The target is a protein annotated as Pathogenicity locus, from unclassified Methanomassiliicoccales.

Target sequence: MLPTMEQDERESALKELRTIPIVGEKVAEPLYMLGIRSVKELIGRSPEDMYGELRTMKGYYVEPCILNQLKVAVSMAAKMK

Starting nanobody, numbered sequentially along the chain: QVQLQESGGGLVQPGGSLRLSCAASGSVSSINRMGWYRQTPGNQRELVATINEDGDAYYADSLKGRFTISRENAENTVYLQMNSLKPEDTAIYYCKYVDLSNLYNPRIYWGQGTQVTVSS

Predicted complex (target, then binder):
């Protein structure tokens, strides 16, 4: 069966997020769960607030290292053009 | 589809209080997260507070305990009690609803916003 429009949107967003240096699947997935759909939407976000929001998601284990990875991801997104 | 209706905004003097409400209706889920974001012209929406169905809350670091989020699950309604309001709290406040019944593809819904203005 062909993917749904929502599944296509998910795959496109994750592909774009992975263009950020240091952002692999393990960081792109939490960003998508936060509602971030593009590199532009990450610019200026607070890594601490994103980490805190992820911690309120039931059924999802947030690895401790994610906070530092979010800090780097925000910094790198701001440098991209 | 989930529809969100915010209310409770308005004009208030510095030091005053307001209570925002957001009621969710339609295809609501039992596993969800609701919260409040705010936006000023020319800036991105910023987190104010979020709360899950069990009442676990997170507040943006910048608020320093002036705001309290709570929810009433029987009515799918979230509240934001805003105390000690300052002019920098002036913004459009948006309700956000996140359907987490499918963690693979969460569905995100936004309200239309309610204006809060803190001015003399």
């Amino acid at each position: 069966m062909l993917p749904t429009m929502e599944q296509d949107e998910r795959e496109s967003a994750l592909k774009e997020l992975r263009t950020i240096p240091i952002v692999g699947e393990k960081v792109a997935e939490p960003l998508y769960m936060l509602g971030i759909r593009s590199v532009k939407e990450l610019i200026g976000r607070s890594p601490e607030d994103m980490y805190g929001e992820l911690r309120t998601m039931k059924g999802y284990y947030v690895e401790p290292c994610i906070l530092n990875q979010l800090k780097v991801a925000v910094s790198m997104a701001a440098k991209m053009k | 589809q989930v529809q969100l209706q915010e209310s409770g905004g308005g004009l208030v003097q510095p030091g005053g209080s307001l209570r925002l409400s957001c009621a969710a209706s339609g295809s609501v889920s039992s596993i969800n997260r609701m919260g409040w974001y705010r936006q000023t012209p020319g800036n991105q929406r910023e987190l104010v507070a979020t709360i899950n169905e069990d009442g676990d809350a997170y507040y943006a670091d910048s608020l320093k305990g002036r705001f309290t989020i709570s929810r009433e699950n029987a009515e799918n309604t979230v509240y934001l009690q805003m105390n000690s309001l300052k002019p920098e709290d002036t913004a459009i406040y948006y309700c956000k609803y996140v359907d987490l019944s499918n963690l693979y593809n969460p569905r995100i819904y936004w309200g239309q916003g309610t204006q809060v203005t803190v001015s003399s």

All structures and binding changes described here are computed from predicted interfaces, and none is measured.

## Candidate 1: N102S

The predicted outcome of N102S, in the binder's CDR3, is a loss of target engagement. Serine is shorter than asparagine but still polar. Neither version has a reliably placed complex, so no contact explains the loss. The starting design remains the parent sequence, the best so far and the basis for the next change.

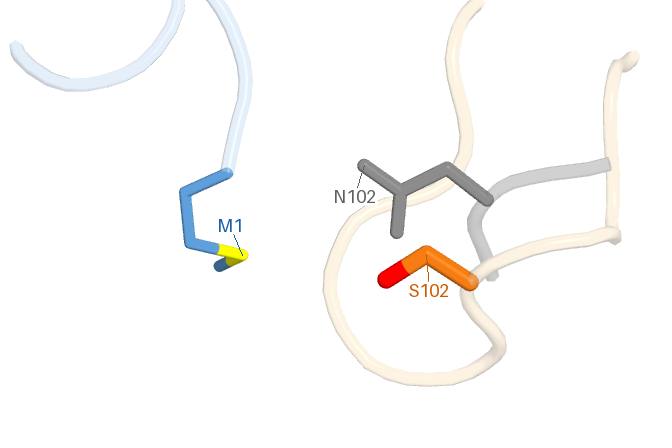
N102S near target M1, with the old side chain in gray, the new one in orange and target residues in blue. In every panel, a dashed line is a polar contact in that particular model; the text follows the consensus of the predictions, so the two can differ.

## Candidate 2: R107D

For R107D, also in CDR3, the prediction is probably no real difference in affinity. The change reverses a charge, but the binder's position is uncertain both before and after, so the tie says little about which charge suits the target. R107 stays.

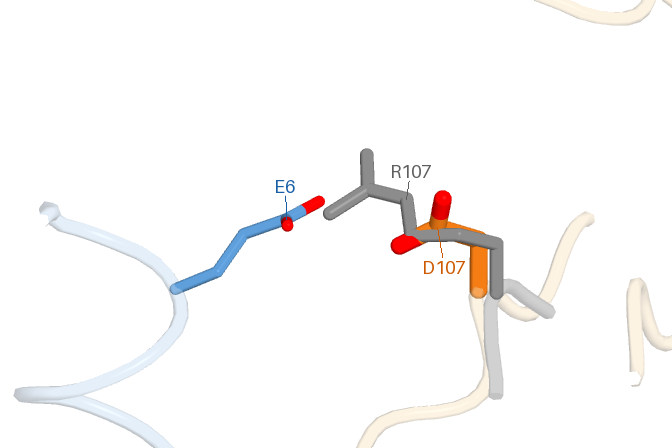
R107D with target E6.

## Candidate 3: Y58H and N105W

Introduced together, Y58H in CDR2 and N105W in CDR3 are predicted to be neutral for binding. One shrinks an aromatic ring and the other adds a large one. No dependable pose emerges, and their effects cannot be separated. Neither is kept.

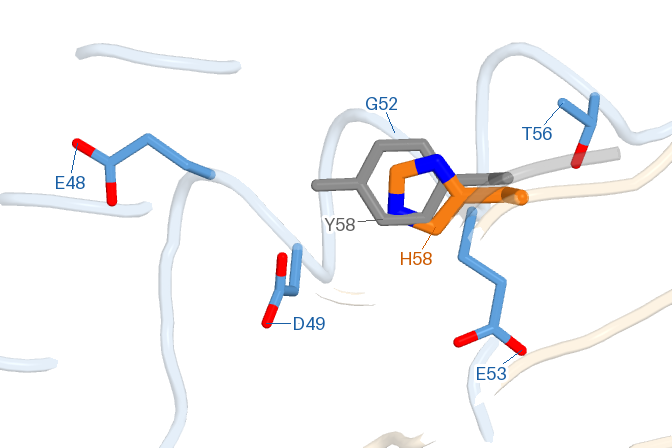
Y58H with target E48, D49, G52, E53 and T56.

## Candidate 4: Y104N

Following Y104N in CDR3, the binder is expected to bind more weakly. A small amide replaces a broad aromatic ring. The lost surface may matter, although the unresolved complex offers no contacts to confirm this.

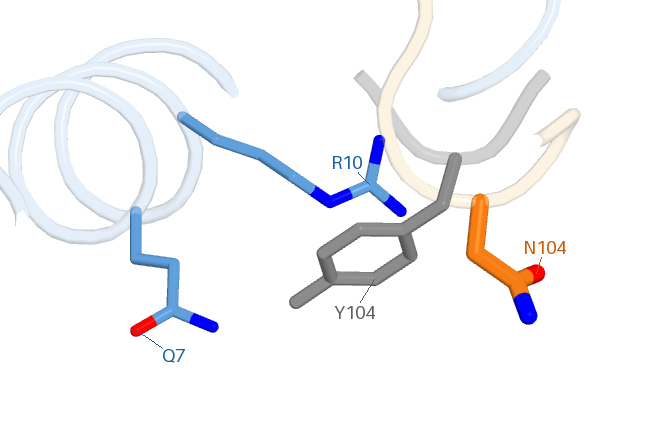
Y104N with target Q7 and R10.

## Candidate 5: D54W

The D54W variant underperforms the parent sequence in predicted binding. This CDR2 change removes a negative charge and adds considerable bulk. With the docking still uncertain, either could be responsible, and D54 is retained.

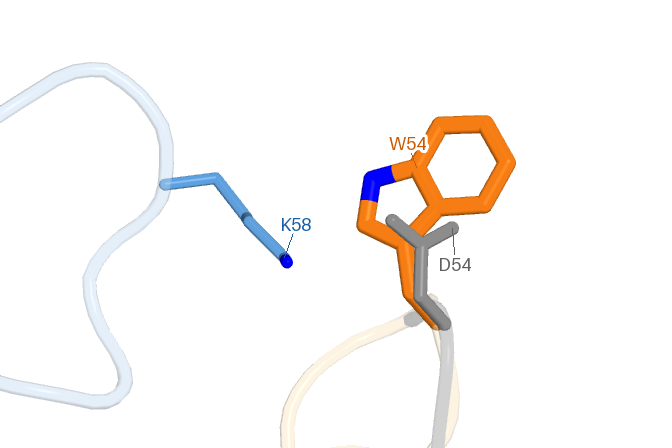
D54W with target K58.

## Candidate 6: Y104L

On this prediction, Y104L would make binding weaker. Leucine keeps hydrophobic character but lacks tyrosine's flat ring and hydroxyl. There is again no trustworthy pose, yet the result suggests that hydrophobicity alone is insufficient here.

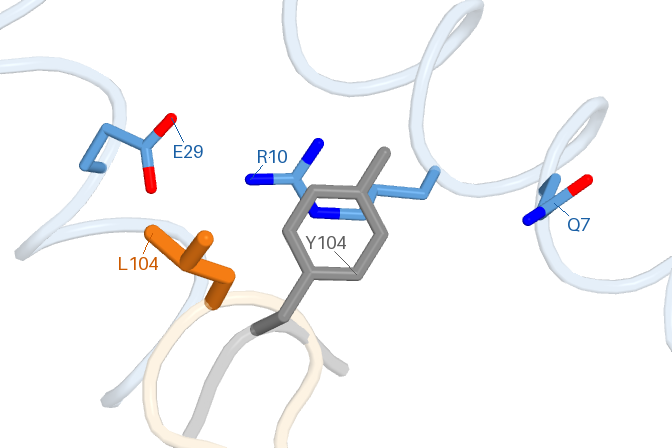
Y104L with target Q7, R10 and E29.

## Candidate 7: P106W

The computed outcome of P106W in CDR3 is poorer engagement of the target. Tryptophan releases proline's backbone constraint and needs much more room. Neither complex is defined well enough to show the cause, and proline stays.

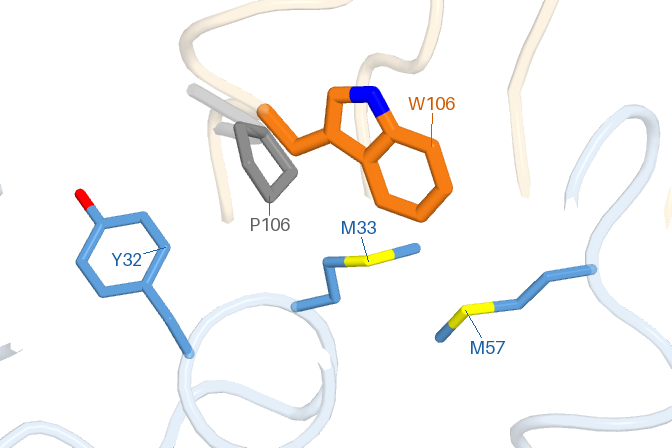
P106W with target Y32, M33 and M57.

## Candidate 8: Y104D

The model's reading of Y104D is a probable loss in affinity, again without a settled pose. Amide, aliphatic and acidic replacements have now all fallen short of tyrosine, which hints that the position favors an aromatic ring. The starting design is still the parent sequence.

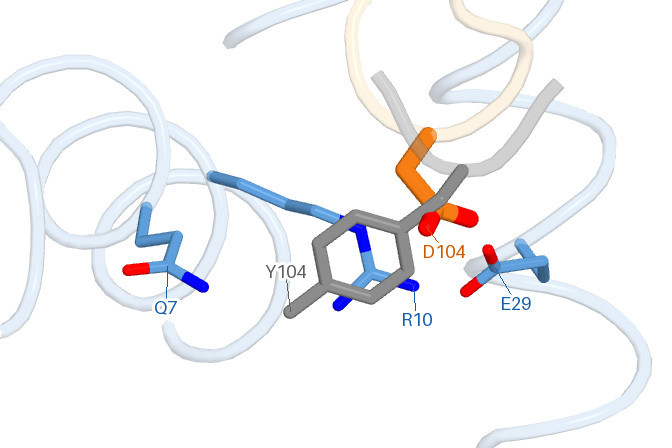
Y104D with target Q7, R10 and E29.

## Candidate 9: A57N and L103R

Introduced into this binder, A57N in CDR2 and L103R in CDR3 are a predicted improvement for binding. The previously uncertain complex now takes a defined pose. Binder N57 only grazes target T56, while R103 hydrogen bonds to the backbone of target K58 and rests against G59.

Arginine's reach and hydrogen-bond donors plausibly suit this target loop, where leucine's side chain could offer no such bond. Neither change is tested alone, however, so the credit belongs to the pair. Both enter the parent sequence.

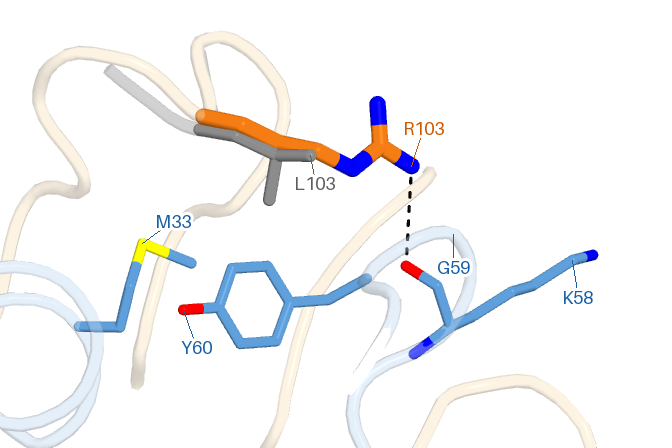
L103R with target M33, K58, G59 and Y60.

## Candidate 10: E53D and R107D

Following E53D in CDR2 and R107D in CDR3, the binder is predicted to bind far more weakly. In the parent sequence, binder E53 lightly touches target K58, and R107 forms a salt bridge with target E6. The variant loses its defined pose.

Placing an acid opposite E6 is a plausible cause, though shortening binder E53 may also contribute. The earlier tie for R107D alone came in a design with no established pose to lose. Both changes are dropped.

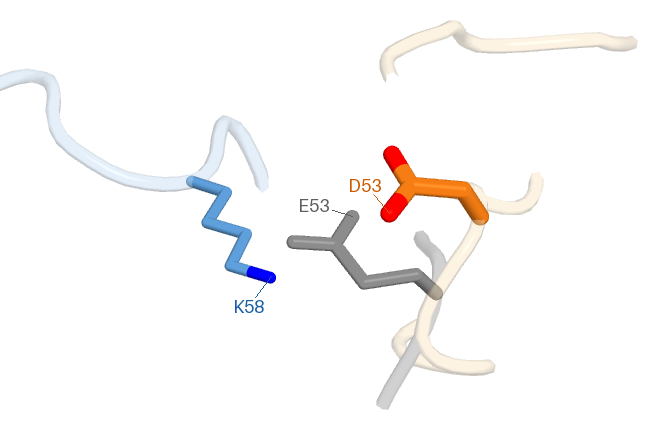
E53D in the binder, with target K58.

## Candidate 11: Y58N

The Y58N variant falls below the parent sequence in modelled binding. Binder Y58 lies against D49 and G52 on a target helix, hydrogen bonding to D49 and the backbone of E48. With asparagine, the complex becomes uncertain. The small amide probably cannot supply tyrosine's combination of reach and packing surface, so Y58 stays.

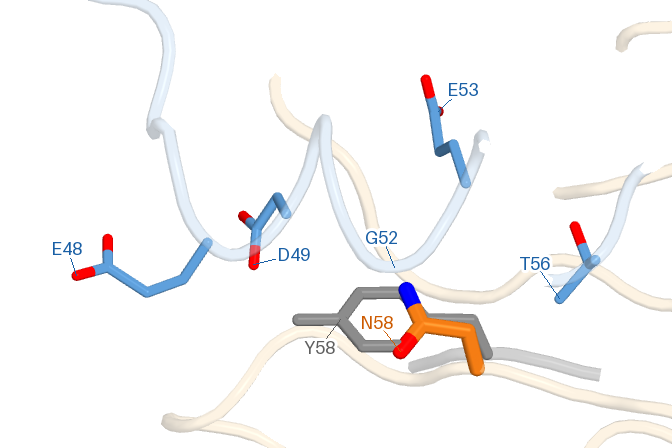
Y58N with target E48, D49, G52, E53 and T56.

## Candidate 12: Y104W

On this prediction, Y104W would leave binding about the same. Both residues lie against target R10 and hydrogen bond to it through their own backbone. Aromatic faces pair well with arginine, which may explain why tryptophan is tolerated where asparagine, leucine and aspartate, in the starting design, are not. Tyrosine is retained.

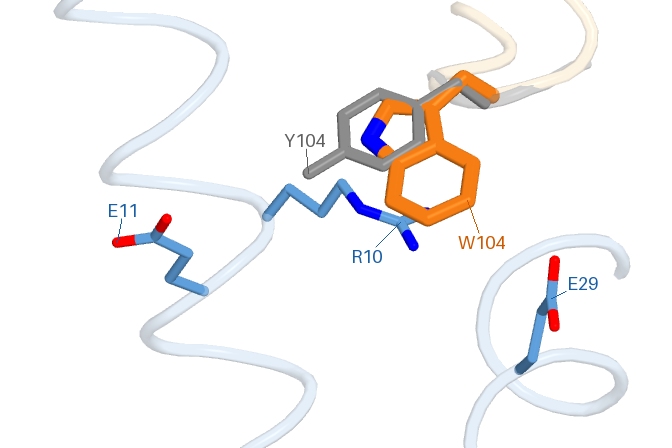
Y104W with target R10, E11 and E29.

## Candidate 13: D56G and V98P

The predicted outcome of D56G in CDR2 with V98P in CDR3 is a loss of engagement. Binder D56 only brushes target T56, and V98 has no consistent target contact, yet the variant no longer docks convincingly. Those contacts do not explain the result. Glycine loosens a backbone and proline restricts it, so altered loop shape is one possibility. Neither change is kept.

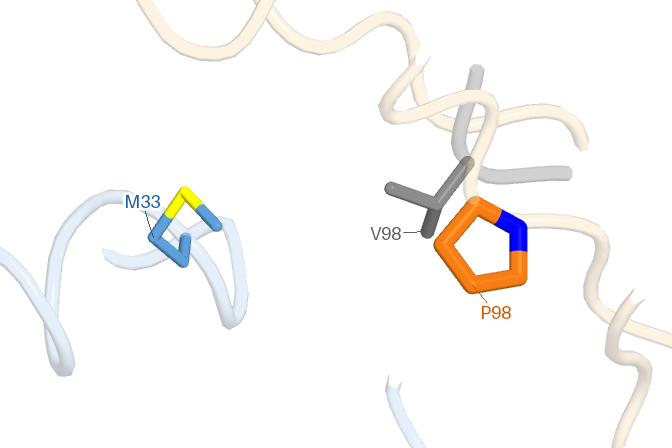
V98P with target M33.

## Candidate 14: R33L

For R33L in CDR1, the prediction is a large gain in affinity. Binder R33 lies across target E53, T56 and M57, hydrogen bonding to both the side chain and backbone of T56. Leucine gives up those bonds but packs on the same residues. Elsewhere, binder Y37 gains packing on target E53, and N105 on target R10.

Despite the nearby acid, this patch seems to reward a compact nonpolar group, which can cover methionine and the carbon portions of glutamate and threonine. Leucine may also let the surrounding interface fit more closely. R33L joins the parent sequence.

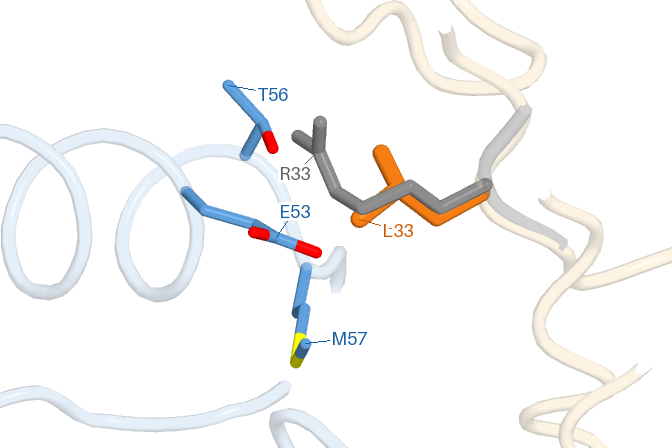
R33L with target E53, T56 and M57.

## Candidate 15: N57T and R107H

Introduced together, N57T and R107H are computed to be neutral for binding. Threonine grazes target T56 just as asparagine does, and histidine replaces the salt bridge to target E6 with a hydrogen bond. Binder E53 loses its salt bridge to target K58, and R103 its packing on target G59.

The tie suggests that a hydrogen-bond donor may suffice opposite E6, although the paired changes could mask each other. The parent sequence is unchanged.

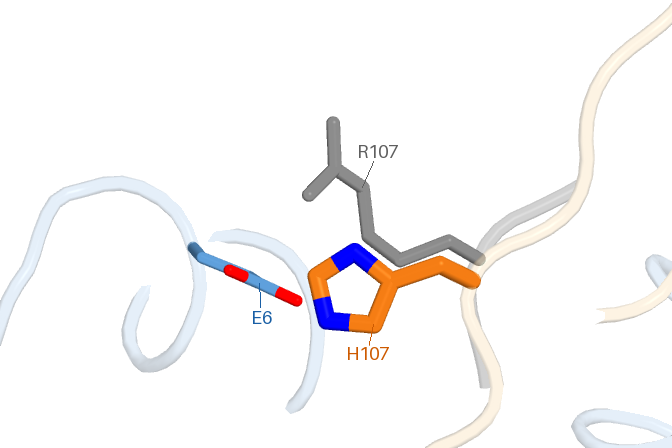
R107H with target E6.

## Candidate 16: L33H

Following L33H, the binder is expected to bind more weakly. Histidine still packs on target E53 and M57, but exchanges packing on T56 for a hydrogen bond. Also lost are the salt bridge from binder E53 to target K58, the bond from Y58 to the target E48 backbone, and the packing of N105 on target R10.

Arginine and histidine both hydrogen bond to T56, and both rank below leucine. Nonpolar fit therefore appears more valuable here than that bond, and L33 stays.

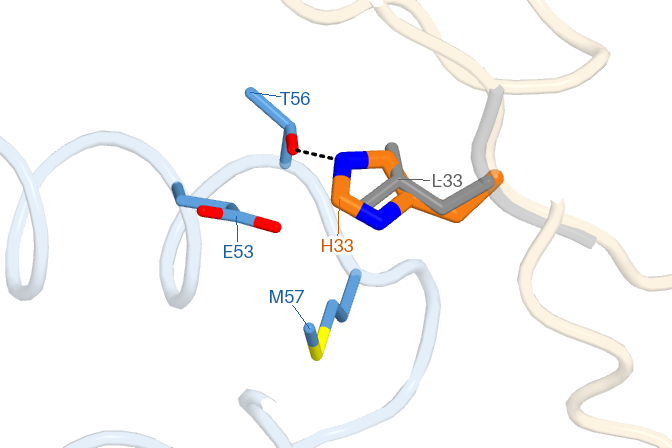
L33H with target E53, T56 and M57.

## Candidate 17: P106Y

The P106Y variant parallels the parent sequence in predicted binding. Proline packs on target Y32 and M33, whereas tyrosine contacts M33 and Y60. Binder Q44 gains packing on target E41, and the D61 backbone bonds to target D49. Meanwhile, binder E53 and R103 lose their packing on target K58 and G59 respectively, and Y104 loses its backbone bond to target R10. These exchanges appear to balance, and proline is retained.

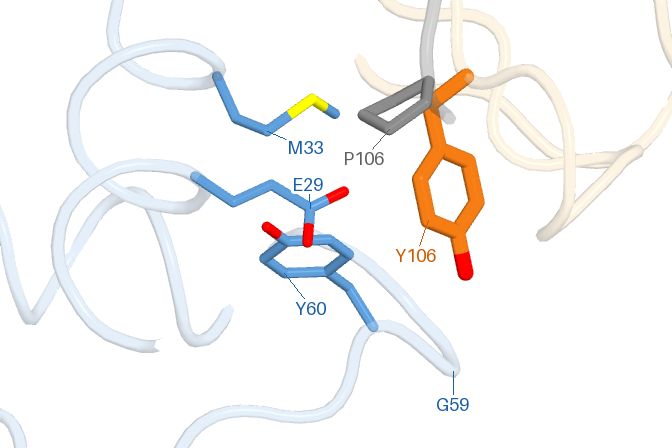
P106Y with target E29, M33, G59 and Y60, with the old binder laid onto the new pose.

## The resulting design

The best design is candidate 14, which carries R33L, A57N and L103R. Its predicted binding is far better than that of the starting design, and its interface is modelled with moderate confidence.

Final sequence: QVQLQESGGGLVQPGGSLRLSCAASGSVSSINLMGWYRQTPGNQRELVATINEDGDNYYADSLKGRFTISRENAENTVYLQMNSLKPEDTAIYYCKYVDLSNRYNPRIYWGQGTQVTVSS

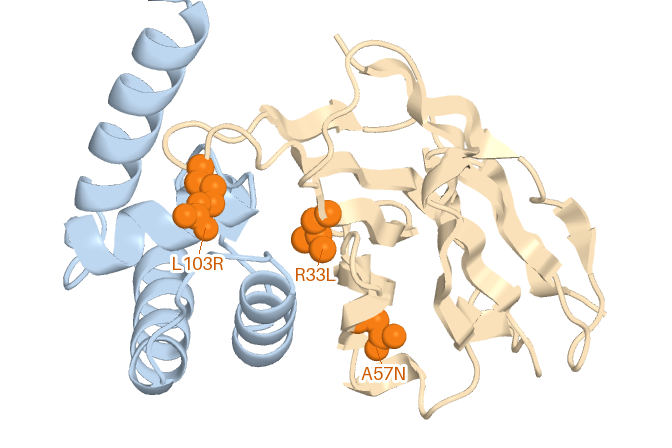
The whole final complex, with the target in pale blue, the binder in pale orange and side chains that differ from the start as orange spheres.

## What the target favors

The predictions most clearly favor a compact nonpolar side chain at binder position 33, where leucine covers target E53, T56 and M57. Around it, binder L100 packs on M57, while Y37, L47, T50 and K96 meet target E53 through packing, hydrogen bonding and a salt bridge. These supporting residues were not varied.

In CDR2, the model favors tyrosine at 58, for packing and hydrogen bonding along target E48, D49 and G52. Binder acids E53 and D54 pair with target K58.

In CDR3, the preferred pattern is an aromatic residue at 104 beside target R10, and arginine or possibly another hydrogen-bond donor at 107 opposite target E6. Proline at 106 fits against target Y32 and M33, with tyrosine a comparable alternative. Arginine at 103 reaches the backbone of the target loop around G59, though its benefit is seen only together with N57.

The predictions argue against arginine or histidine at binder position 33, asparagine at 58, serine at 102, the nonaromatic replacements tried at 104, and tryptophan at 54 or 106. They also disfavor E53D combined with R107D, and D56G combined with V98P, a pair that shows how residues with little target contact can still matter to the modelled complex.